Side-chain substitutions in a minibinder against a rubrerythrin domain

The site posed a problem of mixed chemistry: its helices and a nearby loop were crowded with carboxylates, with a small patch of methionine and leucine among them. A partner had to pay for stripping water from charged groups while also covering nonpolar surface. The target was a rubrerythrin diiron-binding domain-containing protein from Magnetococcaceae, and the binder was a helical miniprotein of 64 residues.

Target sequence: MNTVTAILKQALAHEAKGTAIYEKAAEITTHDDSRMLFLELAQMEDGHATQLIEQAAKSFKDINAAELKKFVDEEEGKPAPEAIVAEMADGEMRDVLNAALRFEKEAIDHYNNLLGAVESDDLKRLCQTLLKEEQGHVKQIERTLMSLDMPDEERPDL

Starting binder: SRYRPLFNRFYRRLAERLKGLSPGERRGVRNEFADAKARIVEIIATVPDPAEAARQINAVIDAL

The predicted pose of the binder on its target:
């Protein structure tokens, strides 16, 4: 397995865990509005995984998109990480979103470190892309947390 | 957005469809709903009359 594919699989496993986190939160919560939001966030995370695979297949030689899609499916089938499930408590929106925020910030730290360690320009561009994606996830969660004080008709759709 | 109640209906339907499914079965449902969401977003972007857009969005959800 080449280095590009290895880094991509790490990123895709993280995306799949994000999807699993939000789907687990949707199962835990007793509030219908919370469940709808968590499924919306899960769908967005799953869409980001698909986009990453498609972008990588355009940018790098020897990327097997079908293999990566199968890998994402397998990772999404795994249980959400137990430590994060504990942080979600009873599935209240703020508890879930704060747990997800910590999860995404850990990935940012990982890609910053990886960016500092890789030497080739292709790997640097990959790490920068992955870092930008995770920063986007953090921004989305932060916007969603801010929107919890808004009436439903004022909240943006995802 | 003015369409938030329809998105809530959409995700309520998704929750119903995902209940009790294996991981492989969940992938199929996720793909179906991703395609449907893209269609809903397109309707919102291209149908200026909100009542007509809502009717078309409800038809998409009804088919799920």
């Amino acid at each position: 397995m080449n280095t590009v594919t290895a880094i991509l699989k790490q990123a895709l496993a993280h995306e799949a865990k994000g999807t699993a986190i939000y789907e687990k939160a949707a199962e835990i919560t007793t509030h219908d509005d919370s469940r709808m939001l968590f499924l919306e966030l899960a769908q967005m995370e799953d869409g980001h995984a698909t986009q990453l695979i498609e972008q990588a297949a355009k940018s790098f030689k020897d990327i097997n998109a079908a293999e990566l899609k199968k890998f994402v499916d397998e990772e999404e089938g795994k249980p959400a990480p137990e430590a994060i499930v504990a942080e979600m408590a009873d599935g209240e929106m703020r508890d879930v979103l704060n747990a997800a925020l910590r999860f995404e910030k850990e990935a940012i730290d990982h890609y910053n470190n990886l960016l500092g360690a890789v030497e080739s320009d292709d790997l640097k561009r990959l790490c920068q892309t992955l870092l930008k994606e995770e920063q986007g996830h953090v921004k989305q969660i932060e916007r969603t947390l801010m929107s919890l004080d808004m009436p439903d008709e004022e909240r943006p759709d995802l | 957005s003015r369409y938030r109640p329809l998105f809530n209906r959409f995700y309520r339907r998704l929750a119903e469809r995902l209940k009790g499914l294996s991981p492989g079965e969940r992938r199929g449902v996720r793909n179906e709903f991703a395609d449907a969401k893209a269609r809903i977003v397109e309707i919102i972007a291209t149908v200026p009359d909100p009542a007509e857009a809502a009717r078309q969005i409800n038809a998409v959800i009804d088919a799920l």

Nothing here was made or assayed; all structures and binding effects were computed. Each step applied one substitution to the baseline, the best design up to that point.

Step 1 was p.Tyr11Ser. In the binder's first helix, Tyr11 lay against the target's Met36, Leu39, Glu40 and Gln43 and hydrogen-bonded to Gln43. The substitution was predicted to impair binding severely. The variant could not be placed reliably on the target. Serine kept a hydroxyl, but presumably lacked the reach and surface to cover the nonpolar patch.

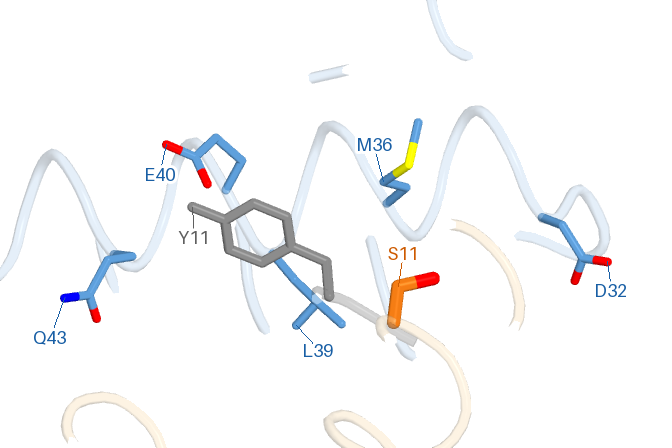
The p.Tyr11Ser site with the target's Met36, Leu39, Glu40 and Gln43, showing the old side chain in gray, the new in orange and target residues in blue. The close-ups each come from a single predicted structure, whose polar contacts are dashed; the discussion ignores those that don't recur across predictions.

Step 2, p.Ser1Tyr, altered the binder's flexible N terminus, where serine made a backbone hydrogen bond with the target's Glu153 and a hydrogen bond to Asp157. With this variant, the binder was predicted to hold the target much more loosely. Tyrosine rested against Asp157 without either bond, and the binder's Arg4 no longer nestled against that aspartate. Bulk seemed a poor exchange for polar bonds here.

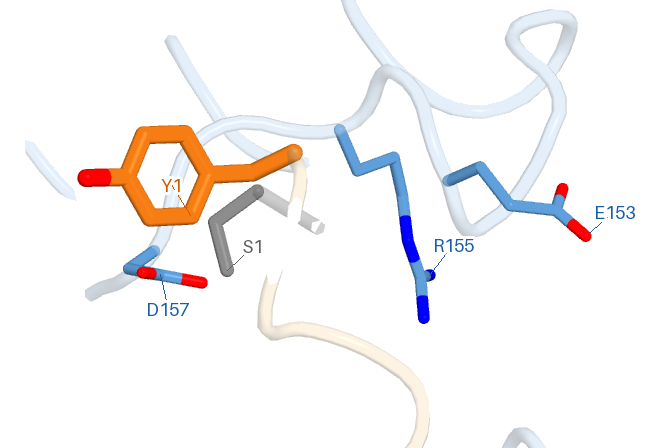
The p.Ser1Tyr substitution beside the target's Glu153, Arg155 and Asp157.

Step 3 was p.Phe10Leu, at a first-helix residue that only grazed the target's Gln43. Introduced into the baseline, it produced essentially no net change in predicted binding and was not kept. Leucine had no stable target contact. The binder's Arg4 switched its salt bridge from the target's Glu40 to Asp33, and its Asn8 engaged Asp32 and Asp33, so gains and losses may have cancelled.

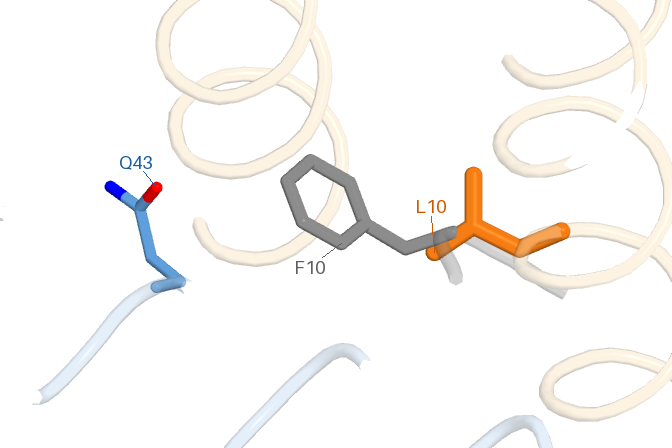
The p.Phe10Leu substitution near the target's Gln43.

Step 4, p.Arg12His, replaced a first-helix arginine that leaned on the target's Met36. What came of it was a steep decline in modelled binding. Histidine only brushed Asp32 and Met36, while the binder's Phe33 and Lys37 lost their hold on the target's Gln43. The shorter, mostly neutral ring likely could not match arginine's reach or its attraction to an acidic surface.

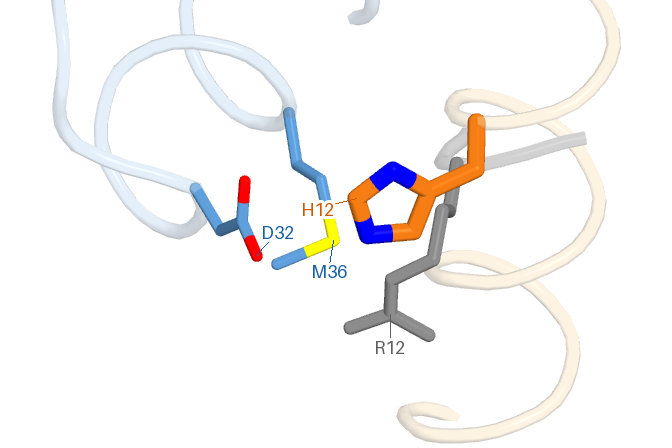
The p.Arg12His substitution with the target's Asp32 and Met36.

Step 5 was p.Asn8Tyr, also in the first helix, where asparagine had made only slight contact with the target's Met36. The substitution was predicted to improve binding, and the variant became the baseline. Tyrosine spread across the target's Asp32, Asp33 and Met36. The added coverage apparently outweighed what the binder's Arg4 gave up, including a salt bridge to the target's Glu40 and a hydrogen bond to the Pro156 backbone.

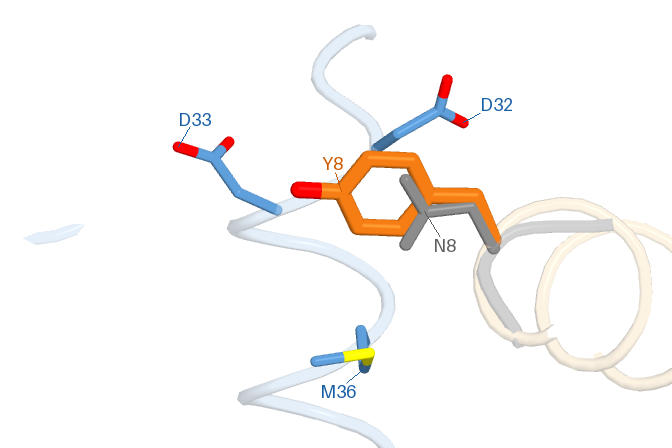
The p.Asn8Tyr substitution with the target's Asp32, Asp33 and Met36, the old binder overlaid on the new pose.

Step 6, p.Ala15Val, enlarged a first-helix residue that now lightly touched the target's Arg35 and Leu39. The variant was expected to bind about as before, so alanine stayed. Valine met the target's Ala26, Glu27, Arg35 and Leu39, but the binder's Arg12 moved near the like-charged Arg35. Repulsion may have offset the extra packing.

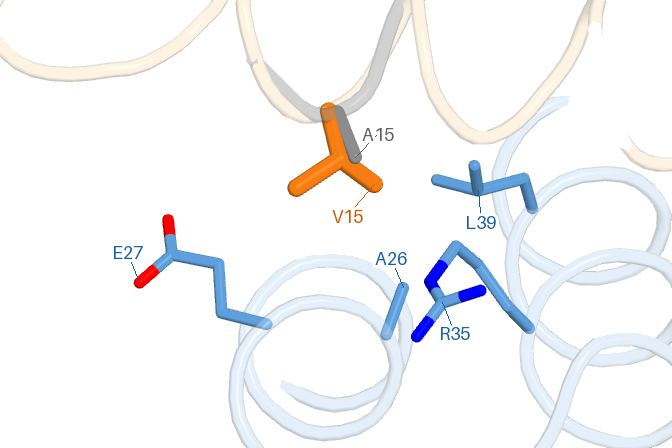
The p.Ala15Val substitution among the target's Ala26, Glu27, Arg35 and Leu39.

Step 7 was p.Arg4Ser, early in the first helix. In this baseline, Arg4 did little more than skim the target's Met36. The substitution produced a large predicted loss in binding, and no dependable pose emerged. So faint a contact did not explain the result, although arginine's salt bridges in earlier models suggested that its charge mattered.

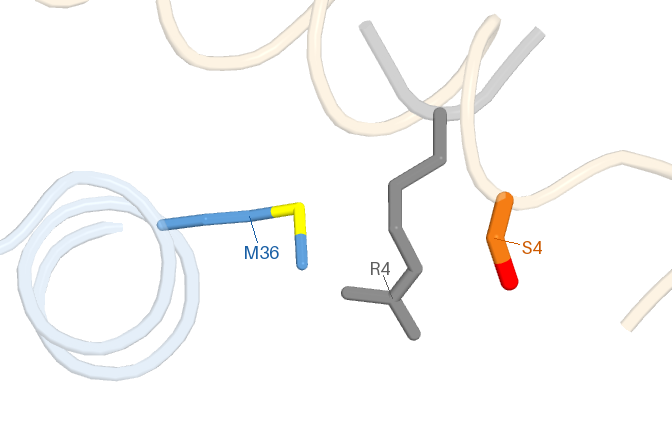
The p.Arg4Ser substitution near the target's Met36.

Step 8, p.Arg26His, changed a residue in the binder's second helix that formed a salt bridge with the target's Glu23. The result was a sharp drop in computed binding. Histidine still touched Glu23 and hydrogen-bonded to it, but the ion pair was gone, and the binder's Tyr8 slipped off the target's Asp32. A neutral hydrogen bond appeared insufficient for this carboxylate.

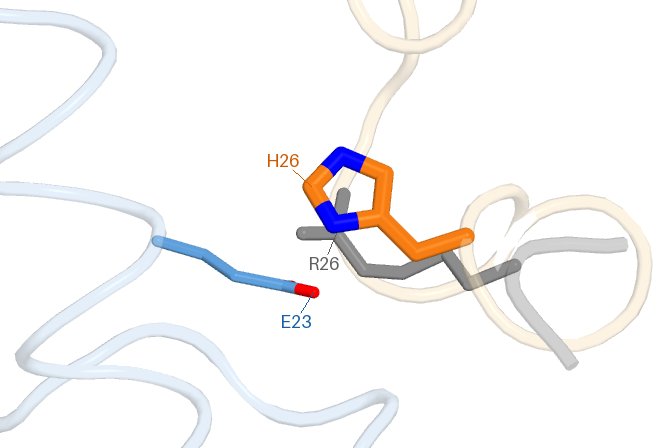
The p.Arg26His substitution beside the target's Glu23.

Step 9 was p.Arg30Tyr, one turn along the second helix, where arginine bridged the target's Glu23 and Glu76. The substitution was expected to impair binding. Tyrosine lay against the target's Thr19, Glu23, Ala42, Gln43 and Asp46 and hydrogen-bonded to Glu23. Even this broad contact seemingly failed to repay the loss of positive charge between the glutamates.

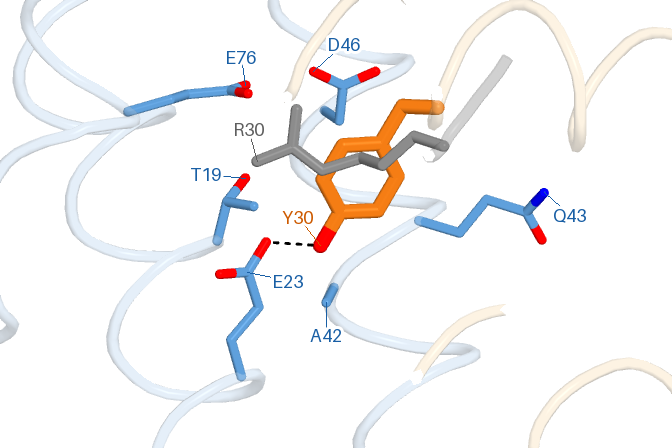
The p.Arg30Tyr substitution among the target's Thr19, Glu23, Ala42, Gln43, Asp46 and Glu76.

Step 10, p.Arg30Gln, replaced the same arginine, with its salt bridges to the target's Glu23 and Glu76. Once glutamine was in place, the binder was predicted to bind far more loosely, and its position on the target became uncertain. Both neutral replacements had thus fallen short, which pointed to a need for charge. Tyrosine's larger surface may have cushioned its loss.

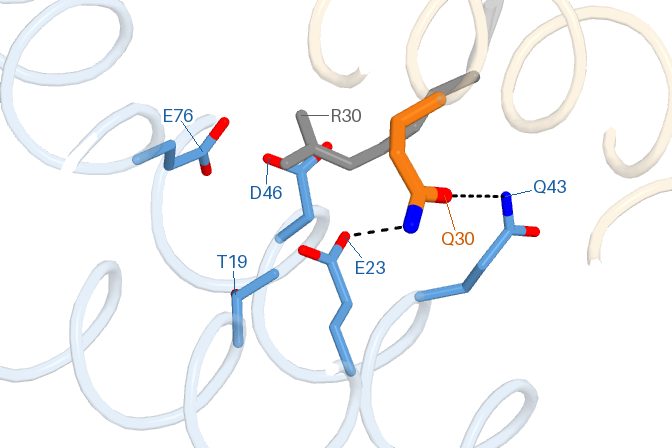
The p.Arg30Gln substitution with the target's Thr19, Glu23, Gln43, Asp46 and Glu76.

Step 11 was p.Lys37His, farther along the second helix, where lysine only glanced against the target's Glu40 and Gln43. In the baseline, this produced a heavy loss in modelled binding. Histidine made marginal contact with the target's Leu158, and the binder's Leu14 came away from the target's Leu39. Lysine may have supplied a longer-range attraction to Glu40 that its sparse contacts understated.

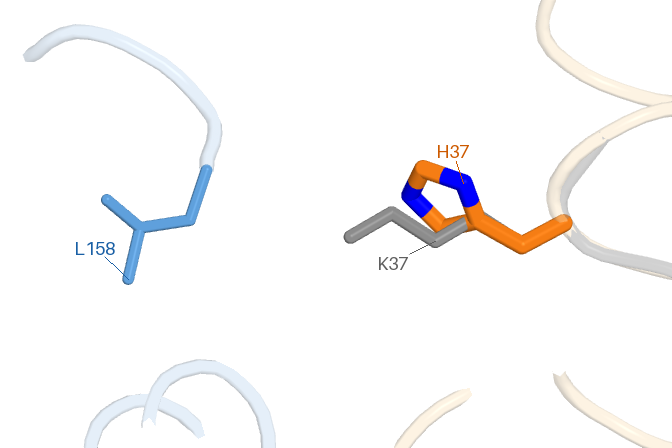
The p.Lys37His substitution near the target's Leu158, the old binder overlaid on the new pose.

Step 12, p.Leu18Arg, placed a charge near the end of the first helix, where leucine had just reached the target's Glu23 and Leu39. What followed was a large decline in predicted binding. The new arginine formed a salt bridge with Glu23, but the binder's Arg26 lost its own, and its Tyr8 left the target's Asp33. The arginines likely competed for a carboxylate that was already paired.

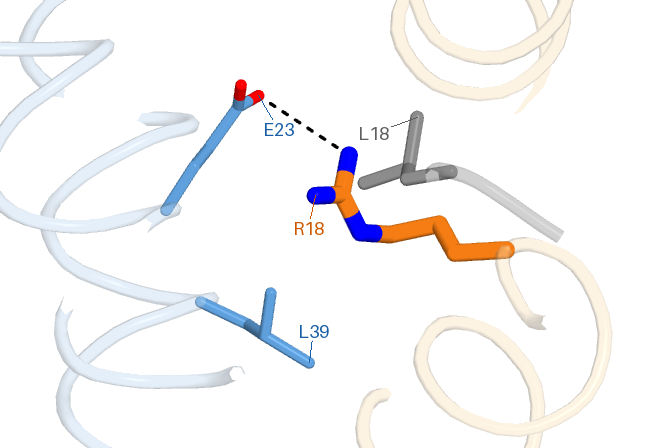
The p.Leu18Arg substitution with the target's Glu23 and Leu39.

Step 13 was p.Lys37Val, returning to the lysine that hovered by the target's Glu40 and Gln43. The substitution was predicted to weaken binding greatly, and the complex could not be modelled with confidence. Like histidine, valine lacked a long cationic side chain, the likeliest shared cause. Its branching also tends to suit helices poorly.

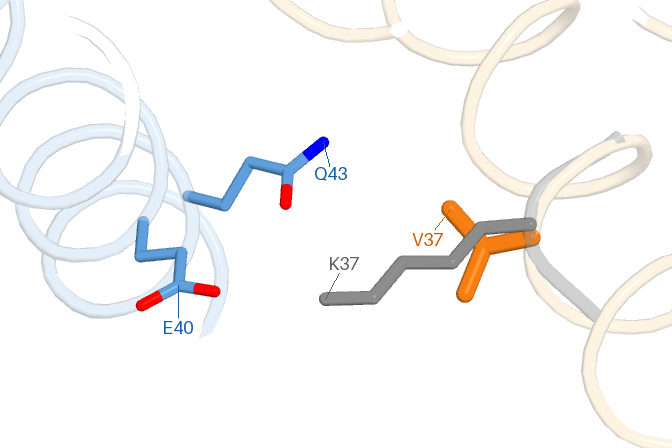
The p.Lys37Val substitution near the target's Glu40 and Gln43, the variant overlaid on the earlier design's pose.

Step 14, p.Leu14Gln, put an amide in place of a first-helix leucine that sat against the target's Leu39. With it, the binder was predicted to bind much more tightly, and this variant, still carrying Tyr8, became the baseline. Glutamine kept the Leu39 contact. The binder's Arg4 gained a salt bridge and its Tyr8 a hydrogen bond, both to the target's Asp33, although its Arg12 approached the target's Arg35. The local contact did not explain the gain; a subtle reseating of the helix may have contributed.

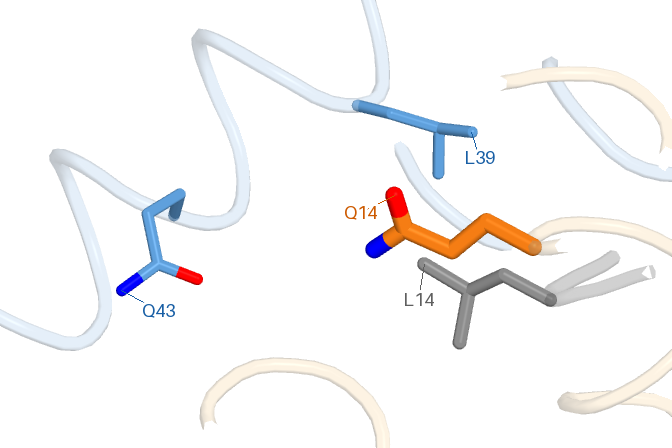
The p.Leu14Gln substitution with the target's Leu39 and Gln43.

Step 15 was p.Tyr11Leu. The binder's Tyr11 now covered the target's Met36, Leu39 and Glu40, with its hydrogen bond directed to Glu40. Introduced into the baseline, leucine produced a major loss in computed binding and left no trustworthy pose. Since neither a small hydroxyl-bearing residue nor an aliphatic one had sufficed, the position likely needed tyrosine's ring, perhaps with its polar tip.

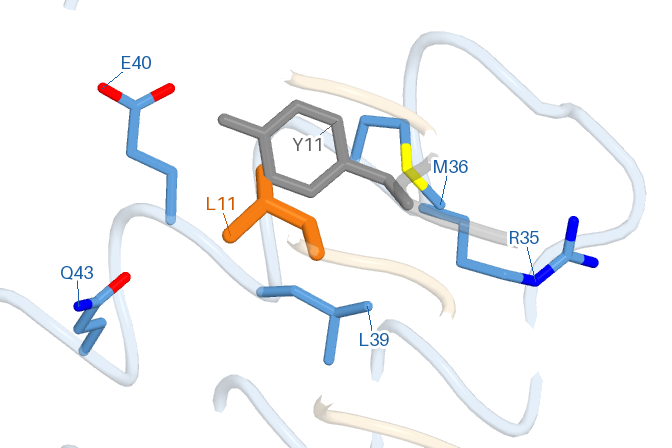
The p.Tyr11Leu substitution among the target's Arg35, Met36, Leu39, Glu40 and Gln43.

Step 16, p.Arg26Ser, shortened a second-helix residue that now formed salt bridges with the target's Glu23 and Glu76, lay along Glu76 and hydrogen-bonded to its backbone. The outcome was a deep fall in predicted binding. Serine scarcely reached either glutamate, and the binder's Pro23 lifted from the target's Asp73 and Glu76. As with histidine, lost charge and length were the probable causes.

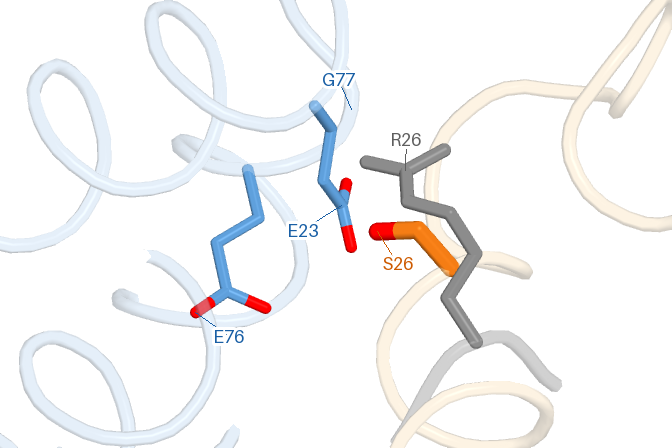
The p.Arg26Ser substitution near the target's Glu23, Glu76 and Gly77.

Step 17 was p.Arg27Val, at the neighboring arginine, which paired with the target's Asp46, Asp73 and Glu76. The substitution was expected to impair binding substantially. Valine kept only a packing contact with Asp73, and at the far end the binder's Ser1 and Arg4 let go of the target's Asp157. Leaving the acidic cluster without this counterion may have unsettled the whole pose.

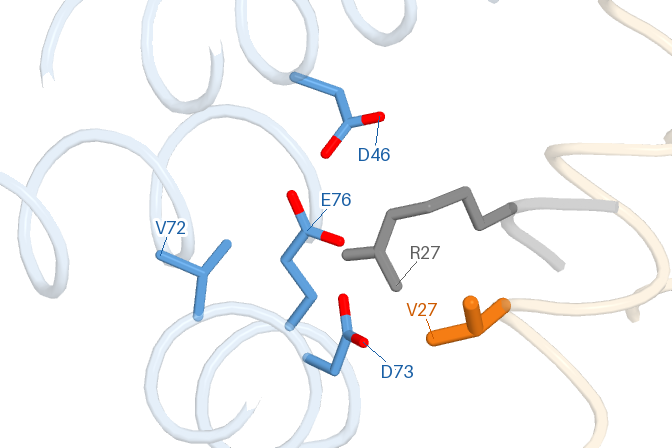
The p.Arg27Val substitution among the target's Asp46, Val72, Asp73 and Glu76.

The best design overall was p.Asn8Tyr/p.Leu14Gln, predicted to bind far better than the starting binder, with a confidently modelled interface.

Final binder: SRYRPLFYRFYRRQAERLKGLSPGERRGVRNEFADAKARIVEIIATVPDPAEAARQINAVIDAL

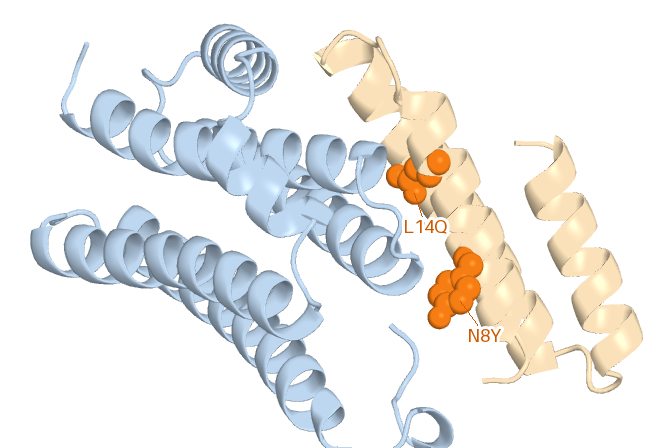
The whole final complex, with the target in pale blue, the binder in pale orange and the side chains that differ from the start as orange spheres.

The predictions favored a binder that covered the nonpolar patch with its first helix and met the acidic cluster with its second. On the first helix, they favored Tyr11 over the target's Met36, Leu39 and Glu40, Tyr8 over Asp32, Asp33 and Met36, and glutamine rather than leucine at position 14, against Leu39. On the second, they favored long, cationic arginines at positions 26, 27 and 30, facing the target's Glu23, Asp46, Asp73 and Glu76.

Around that core, the models preferred the binder's Arg4, Arg12 and Lys37, which ended up paired with the target's Asp33 and Asp157, Asp32, and Glu40, respectively, and a small polar Ser1 beside Asp157. Binder positions 10 and 15 tolerated conservative nonpolar changes without benefit. The predictions argued against replacing Tyr11 with a smaller residue, adding bulk at position 1, neutralizing any of these basic residues even where contacts looked faint, and adding an arginine at position 18 to compete for the target's Glu23.